# Reshaping a minibinder against an insect palmitoyl-protein hydrolase

A tryptophan on a helix of the target, a palmitoyl-protein hydrolase from Neoptera, offers its broad ring to the helix of a 67-residue minibinder.

Target sequence: MQIYRCFVAGDTGKGACEWLKFLLRKDFQFPHLKILFPTAPQRPYTPLNGELSHVWFDRISISPDAPEHTDTLECTAKDVVNFIQQEIVNAGIPESHIIVGGFSMGGALAMHIGFRLMPNVAGVFALSSFLSHTSSVYQSLGSIPQEVITMPPLFMCHGNRDTLVPYEWGEHTFKRLKQLGVDGEFHSISNALHEMKEKELKQLYEWINQRLPPAV

Starting binder: MIRREEGREDGIRYATYTWRDEDGKERTLKVYETETDAPRYVIFPDYVEFEDEELAELYLRFKRLRR

Structure prediction before any mutation:
């Protein structure tokens, strides 16, 4: 019998910004990039018995064996994409100047956006994240001929002691995406639980600079 | 048409975006942002969830100190 216990689920984009600063002991920032932290709206979250939480999408359970909750995932992904299109792309910023990425559920959303809805972004990162085995990302990628598939590069990290999202779920997600034509890198973070570590954030920082380097 | 309303919370800039979807339903997204003005972007949809009690307590204490 598996017992799910969650002490904190969901928070605002302000929380993410402040937490990254706490972990790094300095702002997570680049002189040549603007970072945006969208806030998930509050919605009933089934794993918390319907309690309202800042979650991007619902799910029956935290497991890749649970089917994708397509209704909430598509709704939230369209909201974020509409924001990006109206406020960034329509202002003249090409998709190739944008990276999308997140932690846990936010990383799953980022993979959905980058590989399914906005495949011309500069890169996707997903920290301690996984996709359902029924993910529409896999379906979309599987419908594209291998010789014409062009997807943004993927950066993934995962703690090898994660008890909420077992390491094997992230590793399997990465392998499936690579099998379907996504190029990328996957990093095991030693002795990490379901958390972000300073080491992985430094690696992410360097990867972001590789994807969107400073102007010369 | 998308409407933008900006603000600041504890020194952090944000904007709230409001529009209507295909069914006429109002949609809202609140987005916090770094101070850099640059034509290149990282979109970081976050999520925080702790199963570990010690990590959750550290996070909650951190939020109290940043008020």
């Amino acid at each position: 019998m598996q017992i799910y216990r969650c002490f904190v689920a969901g928070d605002t984009g302000k929380g993410a910004c402040e937490w990254l600063k706490f972990l790094l002991r300095k702002d997570f920032q680049f002189p040549h990039l603007k970072i945006l932290f969208p806030t998930a709206p509050q919605r009933p979250y089934t794993p918390l018995n319907g309690e309202l939480s800042h979650v991007w999408f619902d799910r029956i359970s935290i497991s890749p064996d649970a089917p994708e909750h397509t209704d909430t995932l598509e709704c939230t992904a369209k909201d974020v994409v509409n924001f990006i299109q109206q406020e960034i792309v329509n202002a003249g910023i090409p998709e190739s100047h944008i990276i999308v990425g997140g932690f846990s559920m936010g990383g799953a959303l980022a993979m959905h956006i980058g590989f399914r809805l906005m495949p011309n972004v500069a890169g996707v990162f997903a920290l301690s994240s996984f996709l359902s085995h029924t993910s529409s990302v896999y379906q979309s990628l599987g419908s594209i001929p291998q010789e014409v598939i062009t997807m943004p590069p993927l950066f993934m990290c995962h703690g090898n002691r994660d008890t909420l999202v077992p390491y094997e779920w992230g590793e399997h997600t990465f392998k499936r995406l690579k099998q379907l034509g996504v190029d990328g890198e996957f990093h095991s973070i030693s002795n990490a639980l379901h958390e972000m570590k300073e080491k992985e954030l430094k690696q992410l920082y360097e990867w972001i600079n590789q994807r969107l380097p400073p102007a010369v | 048409m998308i409407r933008r309303e900006e603000g600041r919370e504890d020194g952090i800039r944000y904007a709230t975006y409001t529009w209507r979807d295909e069914d006429g339903k109002e949609r809202t997204l609140k987005v916090y942002e770094t101070e850099t003005d640059a034509p290149r972007y990282v979109i970081f949809p976050d999520y925080v969830e702790f199963e570990d009690e010690e990590l959750a307590e550290l996070y909650l204490r951190f939020k109290r100190l940043r008020r």

That tryptophan is target Trp19. Elsewhere, the binder's third and fourth strands pair with target strands, and its long loop at positions 44 to 52 leads from the fourth strand into the helix. All structures and binding outcomes described here are computed predictions, not measurements. Each variant is made from the current lead, the best design so far, and compared with it.

## E35Q

This variant scores about level with the starting design, which remains the current lead. Binder Glu35, in a loop, only grazes target Lys34, and the neutral glutamine finds no steady partner. The charge here seems to matter little.

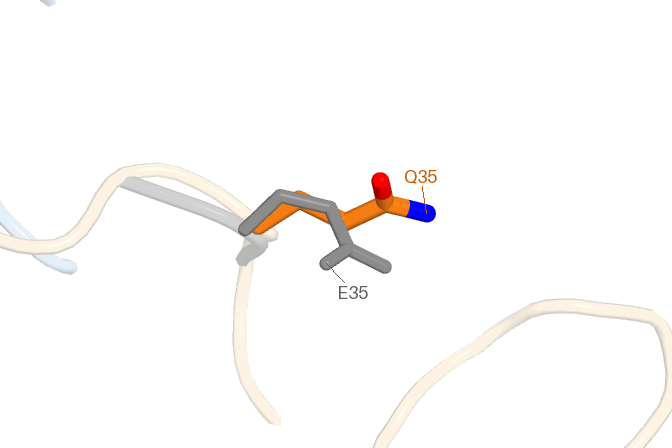
E35Q, with the old side chain gray and the new one orange; target residues, blue in close-ups, are too distant to appear here. Each close-up shows one of several predicted models, with close polar atoms joined by dashes; the description keeps to bonds found in a majority of the models.

## D52M/E53Y

The pair is predicted to bind worse. Binder Met52 rests on target Leu193, as the aspartate did, while helix position 53 trades target Phe7 for Tyr4. Leaving Phe7 or removing two negative charges may be costly, but the effects cannot be separated.

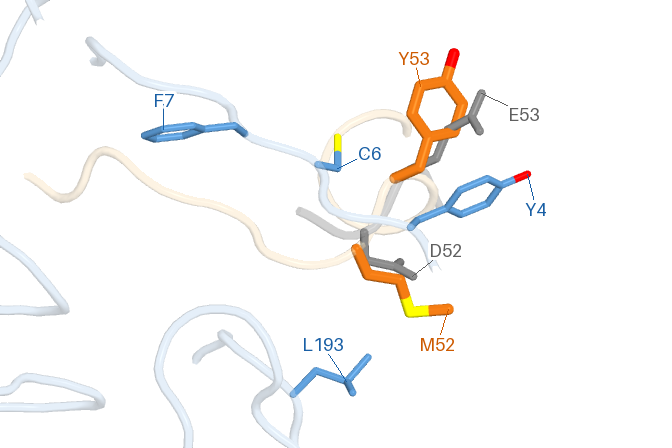
D52M/E53Y beside target Tyr4, Cys6, Phe7 and Leu193.

## E33Y/Y41K

These replacements are predicted to be severely damaging. In the current lead, binder Glu33 forms a salt bridge with target Lys34, and binder Tyr41, on the fourth strand, lies against target Leu36, Ile88 and Ile93. Lysine plausibly suits that nonpolar patch poorly, but the variant cannot be placed reliably, so its contacts are unknown.

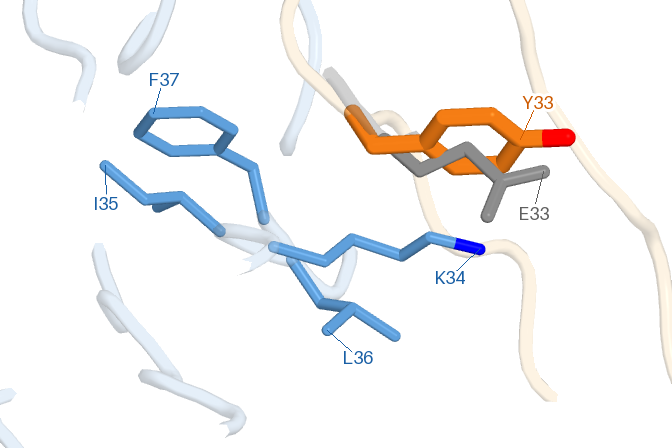
E33Y with target Lys34, Ile35, Leu36 and Phe37.

## T34W/E51Y

The variant scores far below the current lead. In the loop after the third strand, binder Trp34 reaches target Leu20, Leu24 and Phe37 but lacks threonine's side-chain hydrogen bond to the target Ile35 backbone. Binder Tyr51 likewise gives up hydrogen bonds to target Thr163 and Leu164. Added packing apparently fails to repay the lost polar contacts.

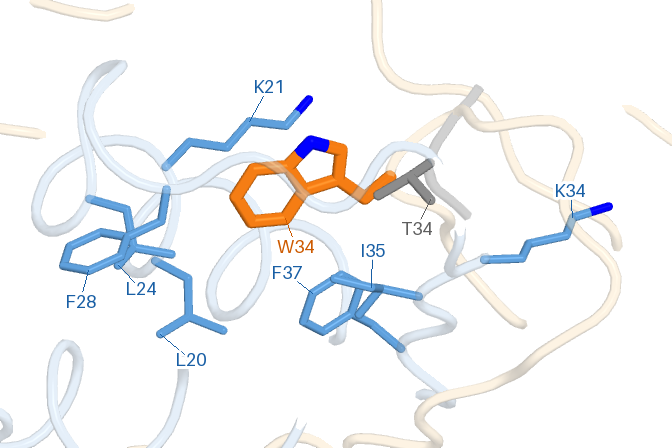
T34W among target Leu20, Lys21, Leu24, Ile35 and Phe37.

## I43P/D46F

This pair is expected to reduce affinity sharply, and no reliable pose emerges. Binder Ile43 normally hydrogen-bonds through its backbone to target Ile99 and Gly101, while binder Asp46 sits against target Ala16. Proline has no amide hydrogen and probably disrupts the strand pairing, although a contribution from the phenylalanine cannot be excluded.

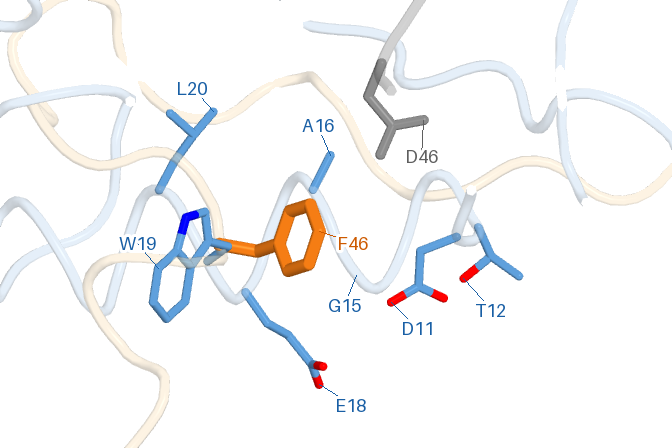
D46F, with the variant laid onto the earlier design's pose, near target Ala16, Trp19 and Leu20.

## T34L/A56W

Predicted binding is worse, and the binder shifts on the target. Its Leu34 leaves target Ile35, and the hydrogen bonds there, for Cys17, Asp27 and Gln29. In the binder helix, the small Ala56 fits against target Phe7, whereas tryptophan merely brushes it. A larger side chain does not guarantee closer packing.

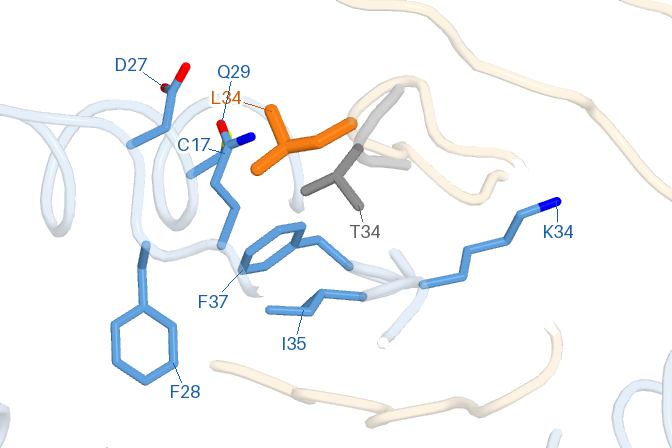
T34L with target Cys17, Asp27, Gln29 and Ile35.

## E33M/E51D

This variant scores far above the starting design and becomes the current lead, carrying both replacements forward. On the third strand, binder Met33 gives up the salt bridge to target Lys34 but still lies along it and adds target Leu36. Binder Asp51 keeps the hydrogen bonds to target Thr163 and the Leu164 backbone with a shorter, less flexible side chain. Either change could explain the gain.

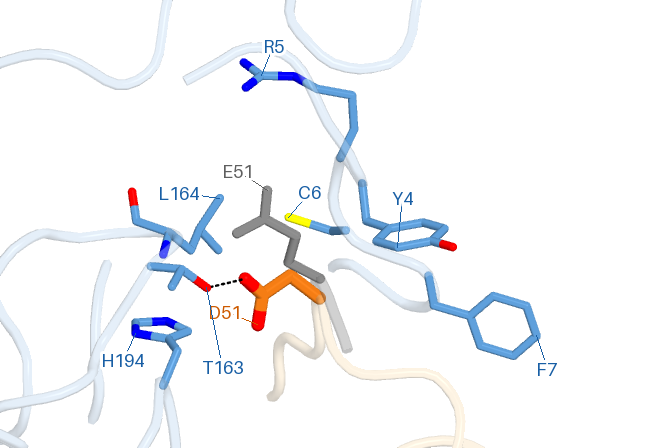
E51D near target Cys6, Phe7, Thr163 and Leu164.

## T34L/V48L

A large loss of affinity is expected here. Binder Leu34 keeps the backbone pairing with target Ile35 but cannot supply threonine's hydroxyl bond. In the long loop, binder Leu48 reaches target Ala16 and Trp19 while losing its backbone bond to Gly10. Both replacements exchange a hydrogen bond for bulk, which may be the problem.

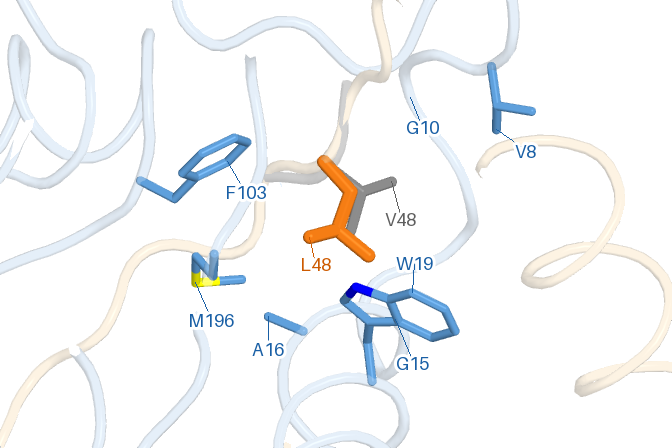
V48L beside target Gly10, Gly15, Ala16 and Trp19.

## K30T

On its own, this replacement is predicted to be highly damaging. Binder position 30, on the third strand, makes the same backbone hydrogen bonds to target Thr39 with either side chain. The contacts do not explain the result.

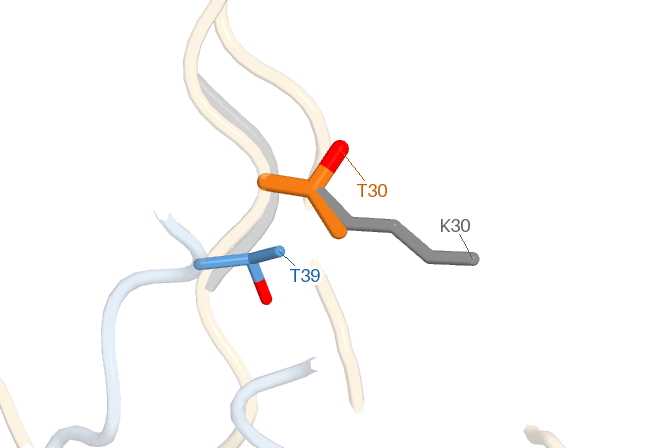
K30T next to target Thr39.

## Y59I

The variant is predicted to bind much worse. From the binder helix, Tyr59 rests on target Trp19 and Asp11 and hydrogen-bonds to the latter. Isoleucine retains only Trp19, and binder Phe50 also loses its backbone bond to target Val8. The site seems to favor tyrosine's combination of a long ring and a polar tip.

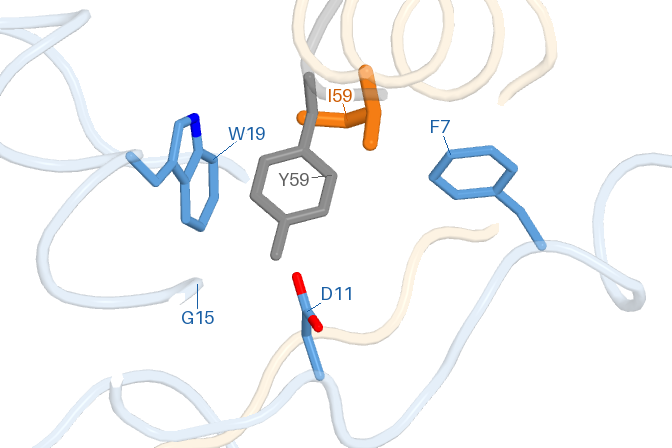
Y59I with target Phe7, Asp11, Gly15 and Trp19.

## I12K/Y59R

Together these score far below the current lead. On the second strand, binder Lys12 keeps contact with target Glu18 but loses target Lys14, perhaps through charge repulsion. Binder Arg59 holds no steady contact, even though target Asp11 might seem a natural partner. This agrees with a preference for tyrosine at 59.

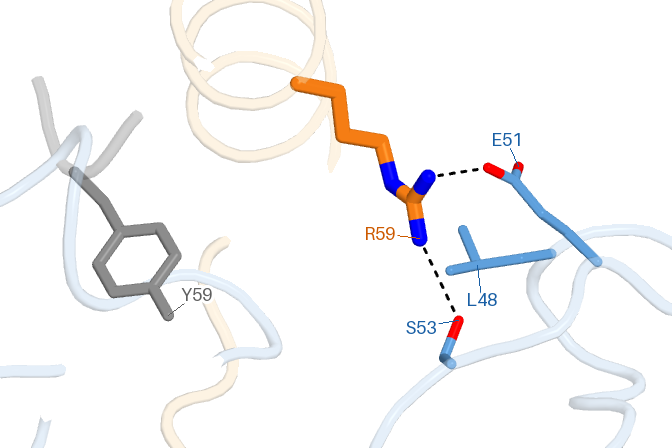
Y59R, with the old binder laid onto the new pose, near target Leu48, Glu51 and Ser53.

## Y17L/D46R

Modelled affinity falls steeply. Binder Leu17, on the second strand, retains target Phe83 and Glu87 and adds Gln86. Binder Arg46 loses aspartate's hydrogen bonds to the target backbone at Gly15, Ala16 and Pro38, and extends toward target Trp19, Phe103 and Met196. A charge among these nonpolar groups may be costly, though neither replacement is tested alone.

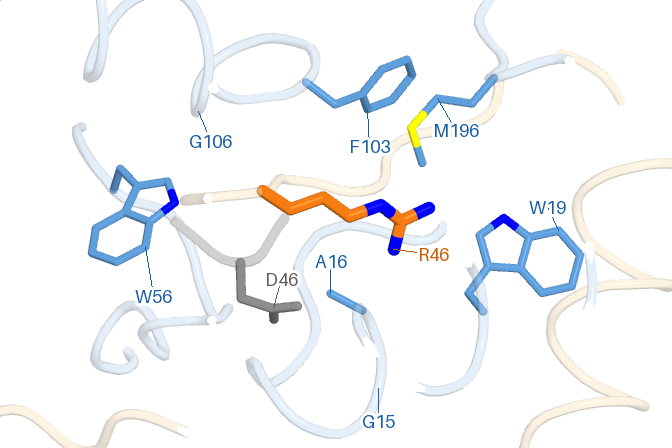
D46R among target Ala16, Trp19, Trp56, Phe103 and Met196.

## I43V/D51G

Shortening both side chains is predicted to be strongly damaging. Binder Val43 preserves the strand pairing but no longer reaches target Leu36, Ile98 or Val100. Binder Gly51 loses the hydrogen bonds to target Thr163 and Leu164. An underfilled pocket and a looser loop are both plausible causes.

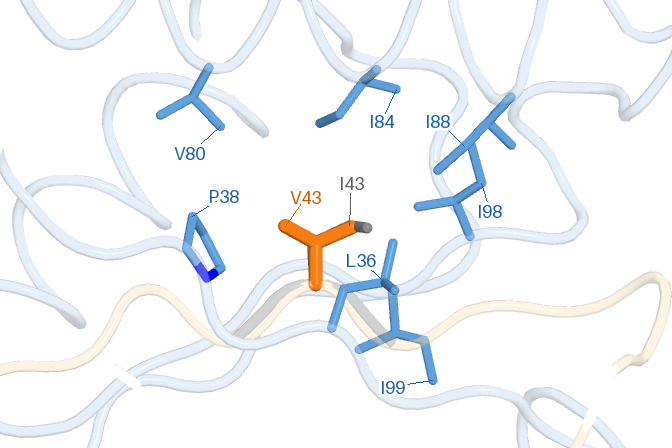
I43V with target Leu36, Pro38, Ile84 and Ile98.

## V42F

This replacement is expected to reduce affinity greatly. On the fourth strand, binder Phe42 keeps valine's backbone bonds and its contacts with target Ile35 and Phe125, and adds Phe28, Phe30 and Ile208. Meanwhile, binder Asp37 loses its salt bridge to target Lys34. The extra contacts may reflect crowding of a space that valine already fills.

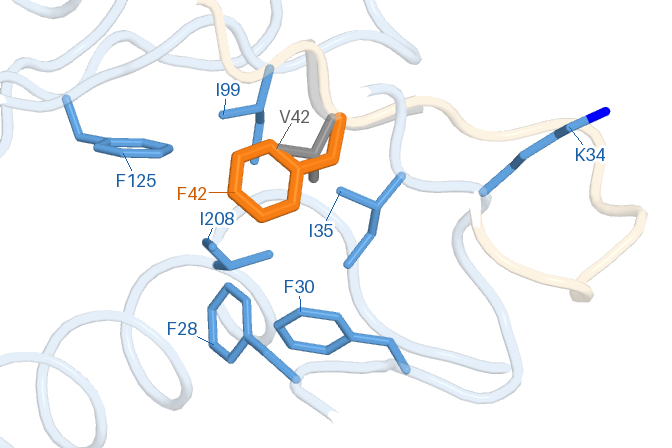
V42F among target Phe28, Phe30, Ile35, Phe125 and Ile208.

## I43L/R66L

The pair scores far below the current lead. Binder Leu43 keeps the strand bonds and exchanges target Ile98 for Phe83. Near the end of the binder helix, Leu66 meets target Glu18, where arginine had no steady partner. Altered branching at 43 or the lost charge could matter, but the contacts give no clear cause.

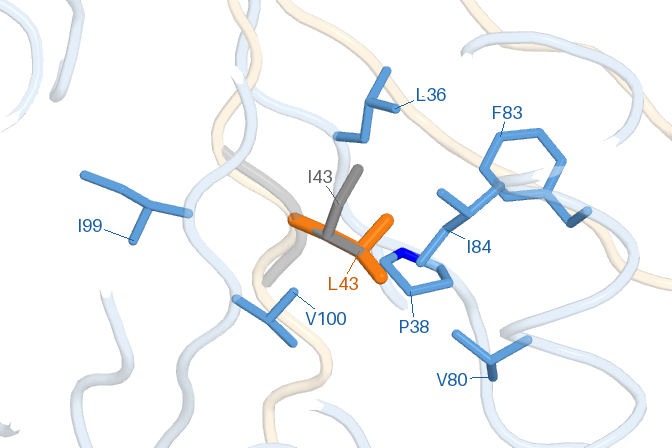
I43L with target Leu36, Pro38, Phe83, Ile84 and Val100.

## L60I

The replacement is predicted to be tolerated, with no clear gain, and is not carried forward. Binder Leu60, in the helix, only skims target Val8, and isoleucine makes no lasting contact. A few hydrogen bonds elsewhere disappear with little apparent effect.

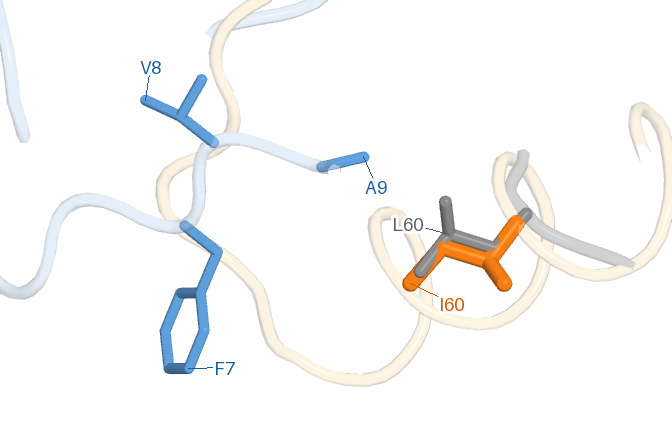
L60I near target Phe7, Val8 and Ala9.

## D46W

This replacement is expected to enhance affinity and joins the current lead. Binder Trp46 gives up aspartate's side-chain hydrogen bonds but keeps the backbone bonds to target Pro38 and Trp56. Its ring gains target Trp19, Leu20 and Phe37.

Filling this nonpolar space probably outweighs the lost bonds. The earlier arginine brought a charge along with its bulk, and the phenylalanine came with a strand proline, so neither contradicts this reading.

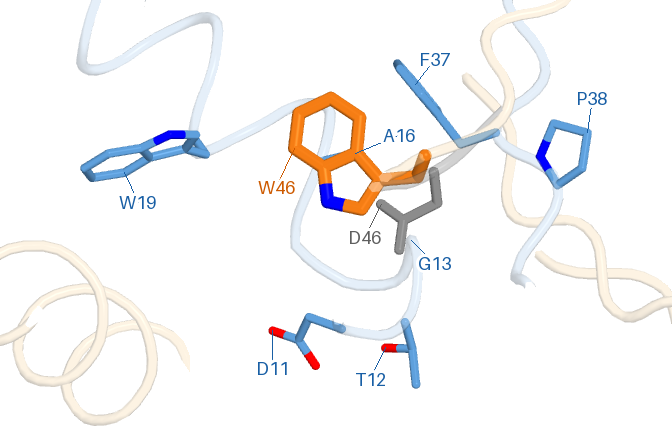
D46W among target Gly13, Ala16, Trp19, Phe37 and Pro38.

## F44A

The variant is predicted to bind worse than the current lead. At the start of the long loop, binder Ala44 keeps the backbone bond to target Leu36 and the contact with Phe37. It loses the ring's reach to target Leu20, Gly102 and Phe125, probably leaving a cavity.

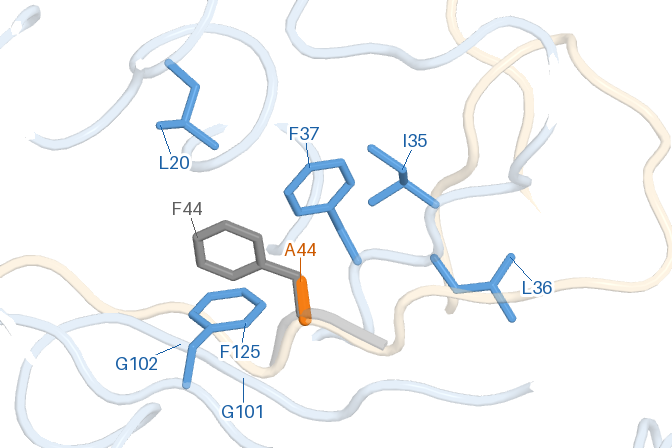
F44A with target Leu20, Phe37, Gly102 and Phe125.

## E33M/D46W/E51D

The best design overall carries these three replacements and scores far above the start, with a confidently predicted interface.

Final binder: MIRREEGREDGIRYATYTWRDEDGKERTLKVYMTETDAPRYVIFPWYVEFDDEELAELYLRFKRLRR

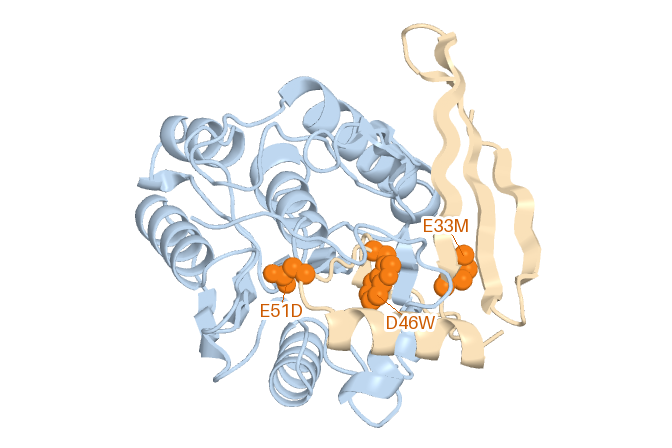
The whole final complex, with the target pale blue, the binder pale orange and the E33M/D46W/E51D side chains as orange spheres.

## What this target wants from a binder

The predictions favor a binder whose third and fourth strands pair with the target backbone around Lys34 to Thr39 and His97 to Gly101. Along the fourth strand and just beyond, they favor closely fitted, largely nonpolar side chains: valine at binder position 42, phenylalanine at 44 and, judging from paired replacements, tyrosine at 41 and isoleucine at 43. Position 46 has room for tryptophan against target Trp19, Leu20 and Phe37. Methionine at 33 and aspartate at 51 are favored as a pair.

The preferred designs also keep binder Tyr59, which bonds to target Asp11, and binder Lys30, whose role is unexplained. Binder Thr34 appears worth retaining for its hydrogen bond, although it is never changed alone.

The predictions argue against enlarging position 42 or trimming 44. More tentatively, they discourage proline in a paired strand and positive charge at 41 or 46. Added bulk seems to help only where nonpolar space is available and the backbone pairing survives.